Side-chain replacements in a nanobody against a bacterial thioredoxin domain

The target was a bacterial thioredoxin domain. Its site comprised a helical face near the N terminus and a neighbouring pair of strands joined by a short loop. Every structure and every effect on binding described here was predicted by computation, and none was measured.

Target sequence: MLTLETPQQLAEALAQHPGLLLLIGGKDCGVCQVLKPKIASLLVTEFPAMTLAYIDCQASGEVLCGQIGVFSLPVVRVFFHGDSFGELTRVFSMADIKNLLERPYSLCFN

Starting nanobody: QVQLQESGGGLVQAGGSLRLSCAASGNTYGFGVMGWYRQAPGKEREFVAAITRIGLTAYADSVKGRFTISRDNAKNTVYLQMNSLKPEDTAVYYCASGAGRYWGQGTQVTVSS

Here is the predicted structure of the unmutated complex.
């Protein structure tokens, strides 16, 4: 899991990882903290070509979150080959994340 | 198919400047991030700079303050302004997109002392 604090780190992560799931959360966001380990497990077991990246909007990532337009938590953004393929905001399930990943992941990696 | 075409390389004296361009054409998926890598003879290819579609940038430490990456989204073109060039900047410069999925053929930059 990559922890991103700066816009430079985000640009580098997008440039270097063909599949990137960006979890945008906060240390004081209970839902975000429950999602993080569940997403990590989902990617290891079902989507191993995806890299997990995390931004903590309530800690070192606060400025970065403003720069990418995130003002409510949690957010999931999914990227393949540097292009955005979807976003989930505030209220979503692990099934929603899996559904967001399945088709574009298969097209890119299978 | 995506094609990346670099231009702007050449021979320049130390302390000089060059501007590289990379035009992307074809299917436009994979242009969310574009960047530059370089390879000197006998060395591995190394990261130089990257820029996202919304303008976030990253630079290798060796070029910070001297090189500036920019992009024109309407033309799917990325630029690398290289100032205060040093002999150690001599390399073939490659444009890349799609997180390493697509590569140009490279343009030679030679910096003489």

Numbering runs sequentially along each chain, without an antibody scheme. Each mutant was built on and compared with the best design so far, called the reference, and replacements always refer to the nanobody.

Y29F with V33Y, both in CDR1, was predicted to weaken binding greatly, and the mutant had no reliable pose. Tyr29 had only grazed the target's Asp83, whereas Val33 had rested against the target's Leu14 and Ala15. A tyrosine may have been too large for that helical surface, although the pair did not separate the two effects.

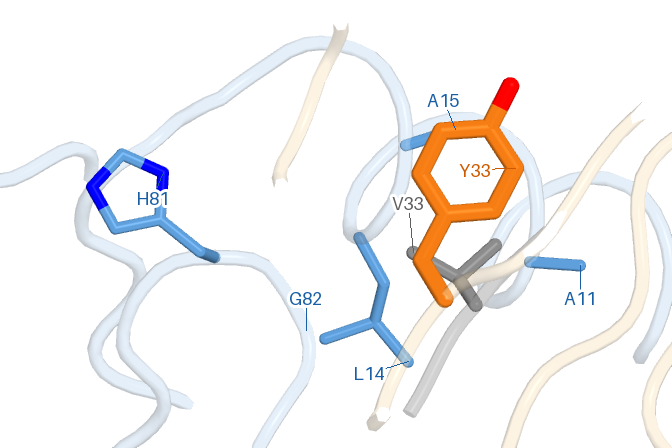
V33Y near the target's Leu14, Ala15 and Gly82, with the old side chain gray, the new one orange and target residues blue. These views use one predicted model apiece and draw its polar contacts as dashes; only those that persist from model to model count as bonds in the text.

L56F in CDR2 was favored by the calculation and became the reference. Leu56 had lain against the target's Pro7 and Leu10. Phe56 kept both and also reached the target's Gln67 and Ile68, so the broader ring probably covered more of this largely nonpolar patch between helices.

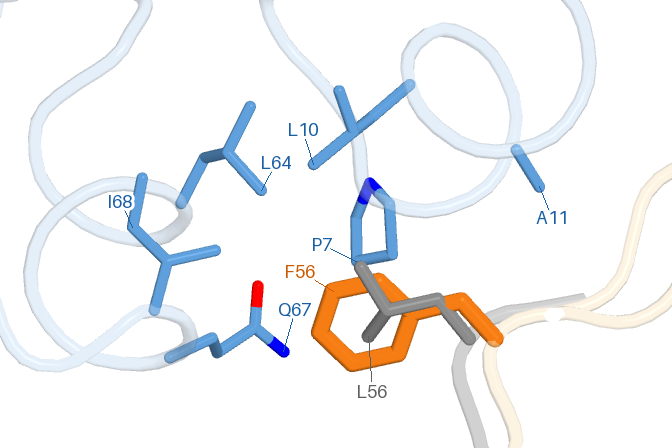
L56F among the target's Pro7, Leu10, Gln67 and Ile68.

Adding F56Y and T57Y was predicted to weaken binding. Tyr56 still met the target's Pro7, Leu10 and Ile68, but exchanged packing on Gln67 for a hydrogen bond to its backbone. Tyr57, like the threonine, only skimmed the target's Gln8 and Ala11. Elsewhere, the binder's Ala99 gained the target's Pro18 and the binder's Tyr29 lost the target's Asp83. The new bond perhaps did not repay the cost of taking a hydroxyl out of water.

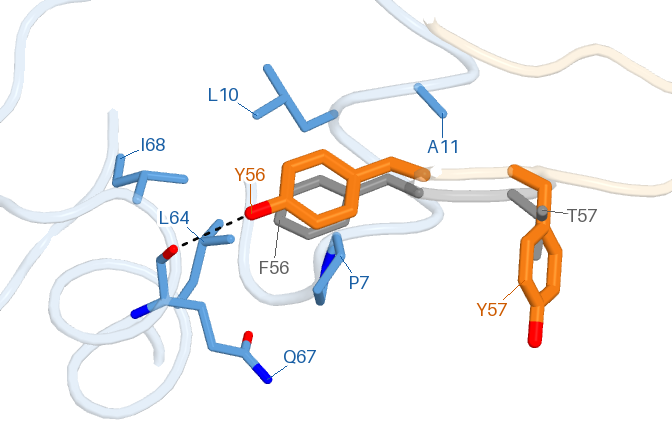
F56Y and T57Y, with the target's Pro7, Leu10, Gln67 and Ile68.

The calculation strongly disfavored Y29F with G30K and found no convincing complex. In the reference, Tyr29 leaned on the target's Asp83 and Phe85, and the backbone of Gly30 hydrogen-bonded to Asp83. Lysine might seem a natural partner for aspartate, but any side chain here may have disturbed the backbone's approach.

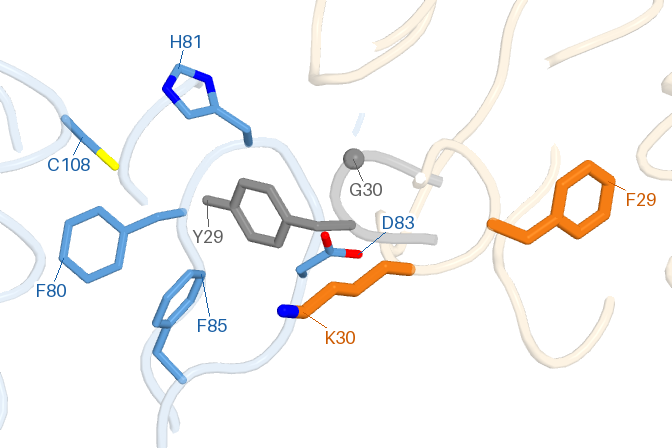
Y29F and G30K laid onto the earlier design's pose, near the target's Asp83 and Phe85.

G30Y with F31Q was predicted to bind far more weakly, again without a dependable pose. Phe31 had been marginal to the target's Asp83, while Gly30 had supplied a hydrogen bond to it. Both mutants lacking Gly30 fared badly, which suggested a need for glycine, though neither changed it alone.

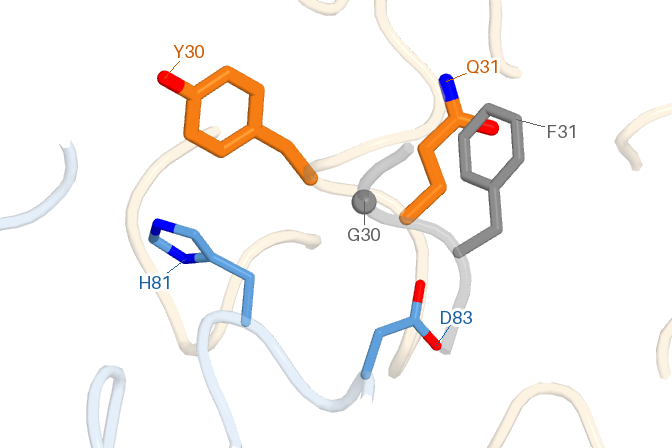
G30Y and F31Q beside the target's His81 and Asp83.

Y29R with F31V was disfavored. Arg29 kept the target's Phe85 but gave up the packing on Asp83 and formed no salt bridge in return. Val31 remained peripheral to Asp83, and the binder's Val33 picked up the target's Gly82. A flexible, charged chain may have suited this spot less than a ring, or the smaller residue at 31 may have been responsible.

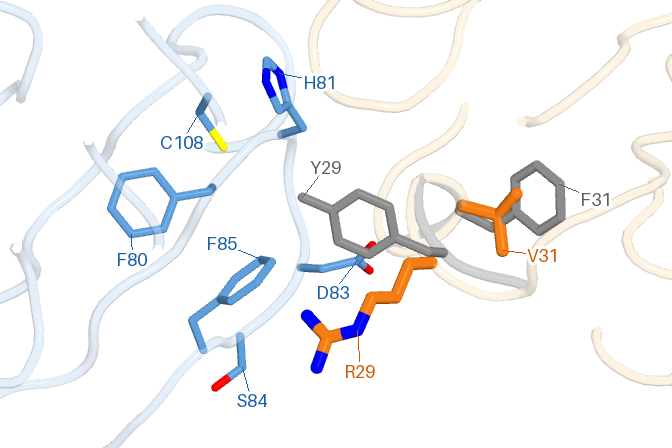
Y29R and F31V, with the target's Phe80, Asp83 and Phe85.

Y29F with F31L was predicted to strengthen binding, and both were carried into the reference. Phe29 retained the target's Asp83 and Phe85 and added His81, while the binder's Arg101 gained a hydrogen bond to that histidine. Leu31 still only brushed Asp83. Losing the hydroxyl plausibly let the ring settle better, but the credit belonged to the pair. The result also pointed to V33Y and G30K as the likelier culprits in the earlier Y29F mutants.

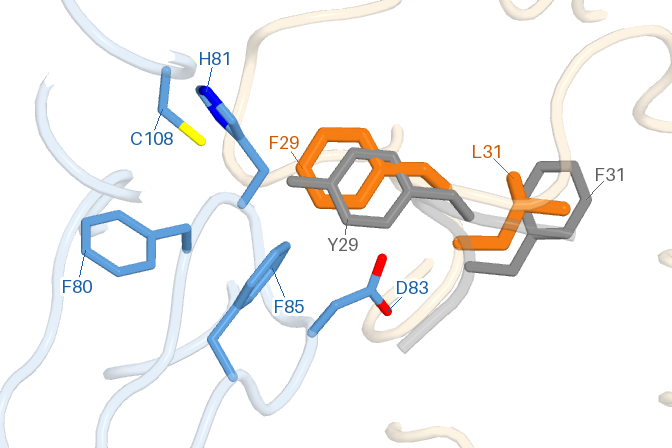
Y29F and F31L near the target's His81, Asp83 and Phe85.

G98S in CDR3 caused a large predicted loss of binding and left the pose uncertain. The backbone of Gly98 had hydrogen-bonded to the target's His81. Since even serine was poorly tolerated, the position probably lacked room or required a backbone shape that glycine adopts most easily.

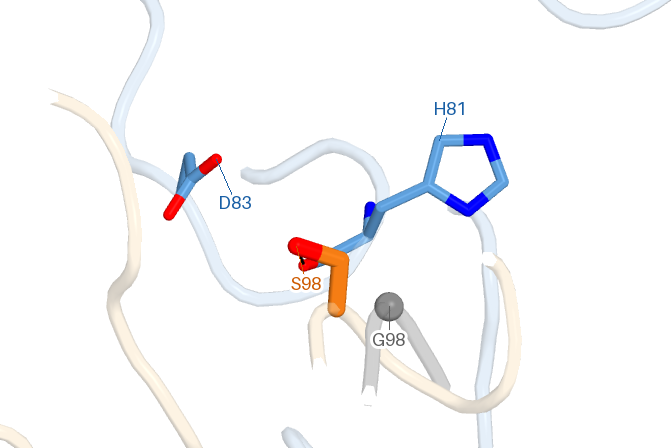
G98S next to the target's His81 and Asp83.

G98L was heavily disfavored too. No trustworthy arrangement replaced the one in which Gly98 bonded to the target's His81. A nonpolar side chain did no better than a polar one, consistent with a problem of geometry.

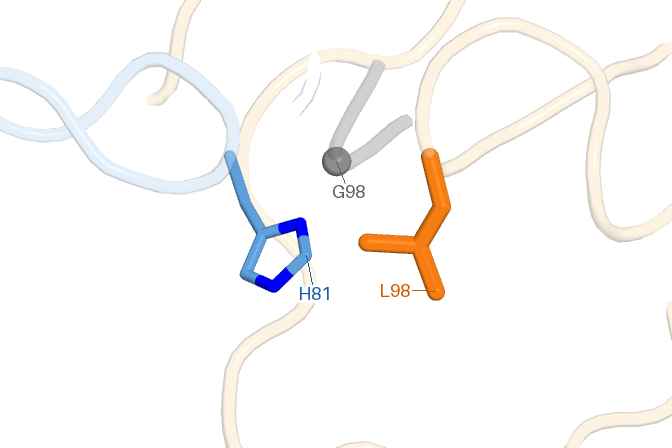
G98L beside the target's His81.

Combining V33Y and G98T was predicted to weaken binding severely, with no settled pose. The pair altered both the valine on the target's Leu14 and Ala15 and the glycine bonded to the target's His81. Given the previous mutants, either could have sufficed.

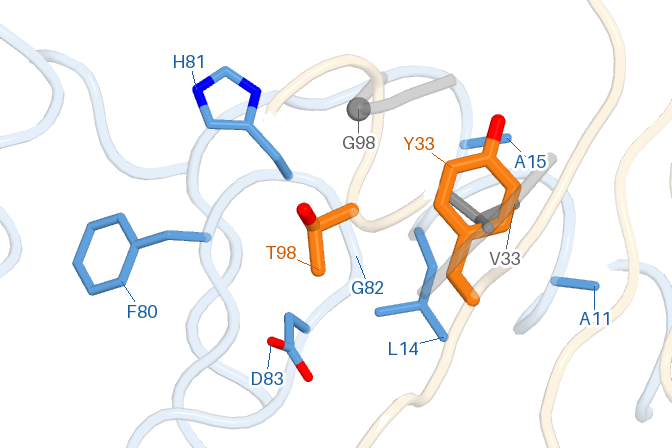
V33Y and G98T, with the target's Leu14, Ala15 and His81.

G100N left predicted binding essentially unchanged and was not kept. Glycine and asparagine alike made only glancing contact with the target's Ala15, so this CDR3 position apparently had room for an amide but offered it no partner.

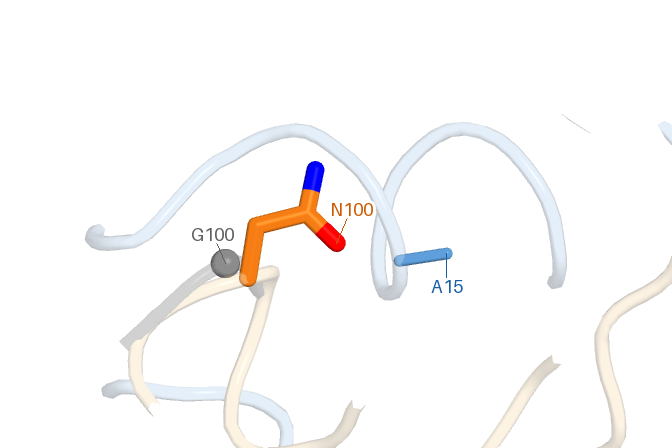
G100N near the target's Ala15.

T52F in CDR2 was strongly disfavored and yielded no credible complex. Thr52 had sat against the target's Ala11. Alanine lets a partner come close to its helix, and a phenyl ring probably could not fit the gap that threonine filled.

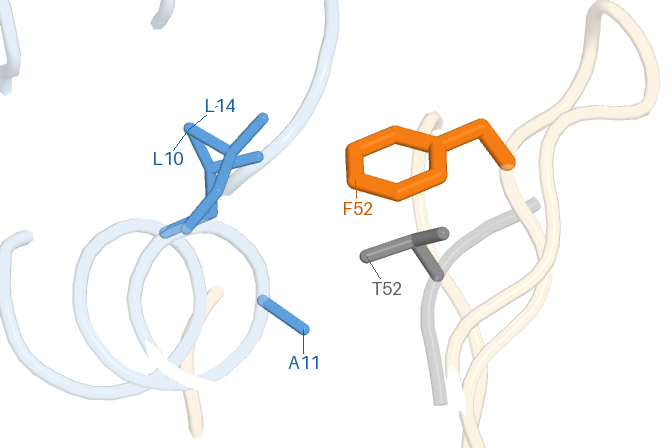
T52F by the target's Leu10, Ala11 and Leu14.

For F29W with A99L, the calculation predicted much weaker binding and could not place the nanobody reliably. Phe29 had contacted the target's His81, Asp83 and Phe85, and Ala99 had also rested on His81. Both replacements added bulk around that histidine, so crowding was a plausible cause.

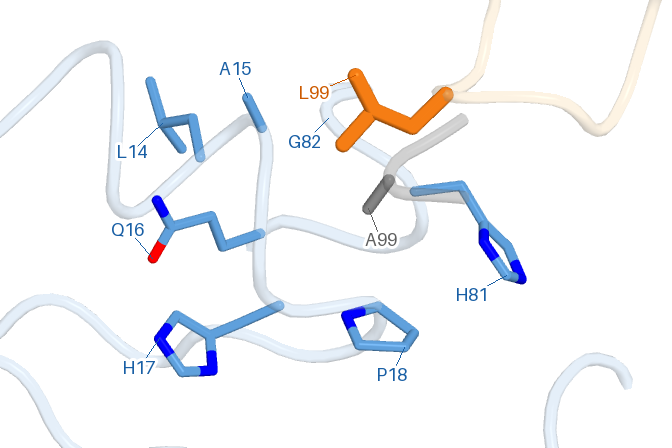
A99L among the target's Gln16, His17, Pro18 and His81.

T52Y with R101S was sharply disfavored, leaving the binding mode unresolved. It put another ring where Thr52 had met the target's Ala11 and removed the arginine that both hydrogen-bonded to and lay against the target's His81. The resemblance to T52F left the cost of losing Arg101 unknown.

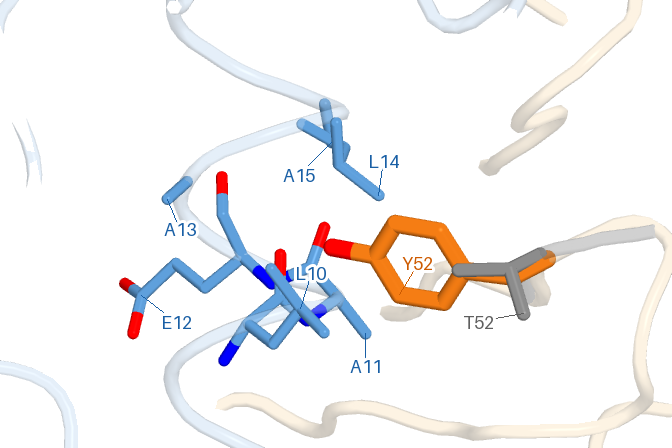
T52Y laid onto the earlier design's pose, near the target's Ala11, Leu14 and Ala15.

L31A was predicted to weaken binding. Both residues hardly touched the target's Asp83, so the contacts did not explain the loss. Leucine may have supported the shape of CDR1 from within.

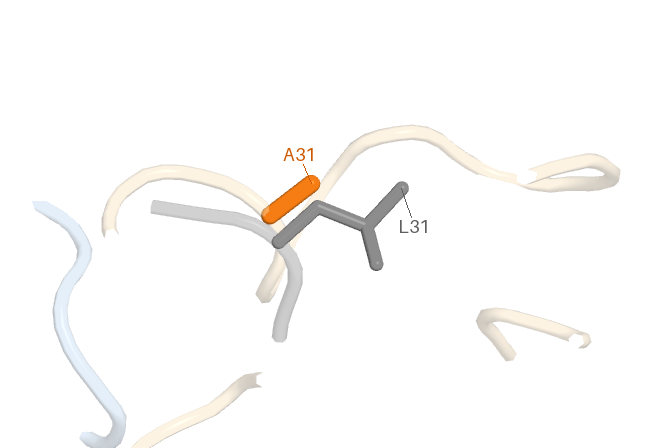
L31A, with no target residue close enough to be drawn.

The calculation disfavored G32A by a wide margin and gave no secure pose. Gly32, like Gly30, had hydrogen-bonded through its backbone to the target's Asp83. A single added methyl group presumably obstructed that approach or strained the loop.

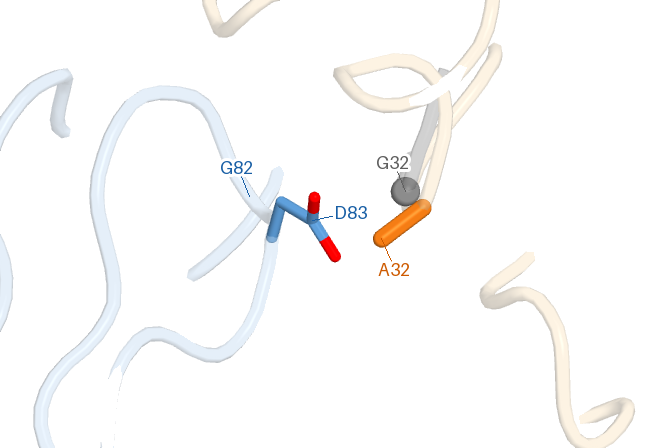
G32A beside the target's Gly82 and Asp83.

A50V with G55L, both in CDR2, was predicted to strengthen binding greatly and became the reference. Ala50 had scarcely reached the target's Ala15, whereas Val50 fitted against both Ala11 and Ala15. Position 55 made no lasting target contact before or after. The binder's Phe29, Val33 and Ala99 gained the target's Phe80, Gly82 and Gln16, respectively, while Gly98 lost its bond to the target's His81. Valine probably filled a small gap, though an indirect contribution from Leu55 could not be excluded.

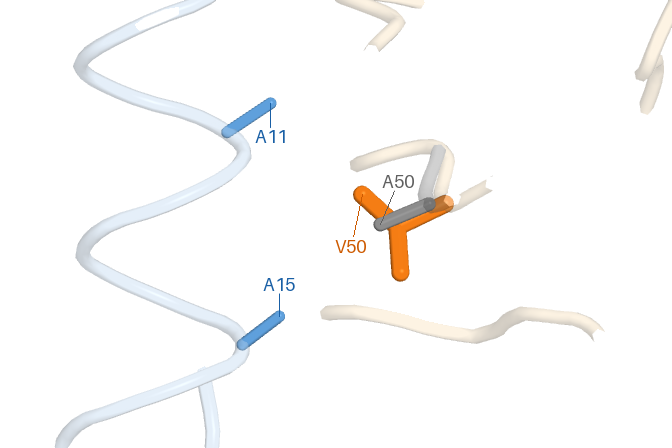
A50V against the target's Ala11 and Ala15.

V33M with R101L was predicted to weaken binding drastically, and no convincing pose emerged. Val33 had nestled against the target's Leu14, Ala15 and Gly82, where methionine may have been too long. Leucine could not reproduce the side-chain hydrogen bonding of Arg101 at the target's His81. Neither effect was isolated.

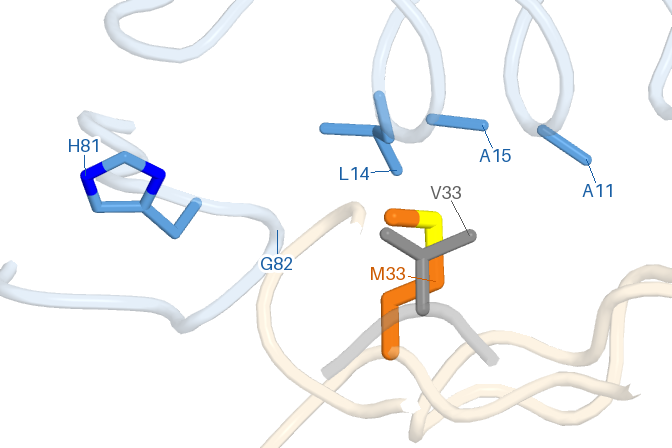
V33M near the target's Leu14, Ala15 and Gly82.

The best design overall carried Y29F, F31L, A50V, G55L and L56F. It was predicted to bind far better than the starting nanobody, with a confidently modelled interface.

Final nanobody: QVQLQESGGGLVQAGGSLRLSCAASGNTFGLGVMGWYRQAPGKEREFVAVITRILFTAYADSVKGRFTISRDNAKNTVYLQMNSLKPEDTAVYYCASGAGRYWGQGTQVTVSS

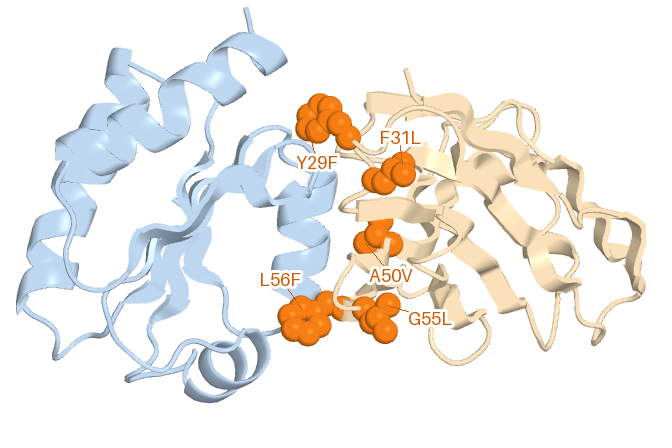
The final complex, with the target pale blue, the binder pale orange and side chains that differ from the start as orange spheres.

On the target's helical face, the predictions favored compact binder side chains: Val33, Val50 and Thr52 over the target's Ala11, Leu14 and Ala15, and Ala58 against its Gln8 and Glu12. They favored phenylalanine at binder position 56, spanning the target's Pro7, Leu10, Gln67 and Ile68, and at 29, against its Phe80, His81, Asp83 and Phe85.

The polar contacts centred on two target residues. Asp83 engaged the backbones of the binder's Gly30 and Gly32 and formed a salt bridge with its Arg53, which was never varied. His81 hydrogen-bonded to the binder's Arg101 and the backbone of its Ala99. The calculation favored keeping binder glycines 32 and 98, leucine over alanine at 31, and no ring at 52. On the less direct evidence of paired replacements, it also argued against replacing Gly30 or Arg101 and against extra bulk at 33 and 99.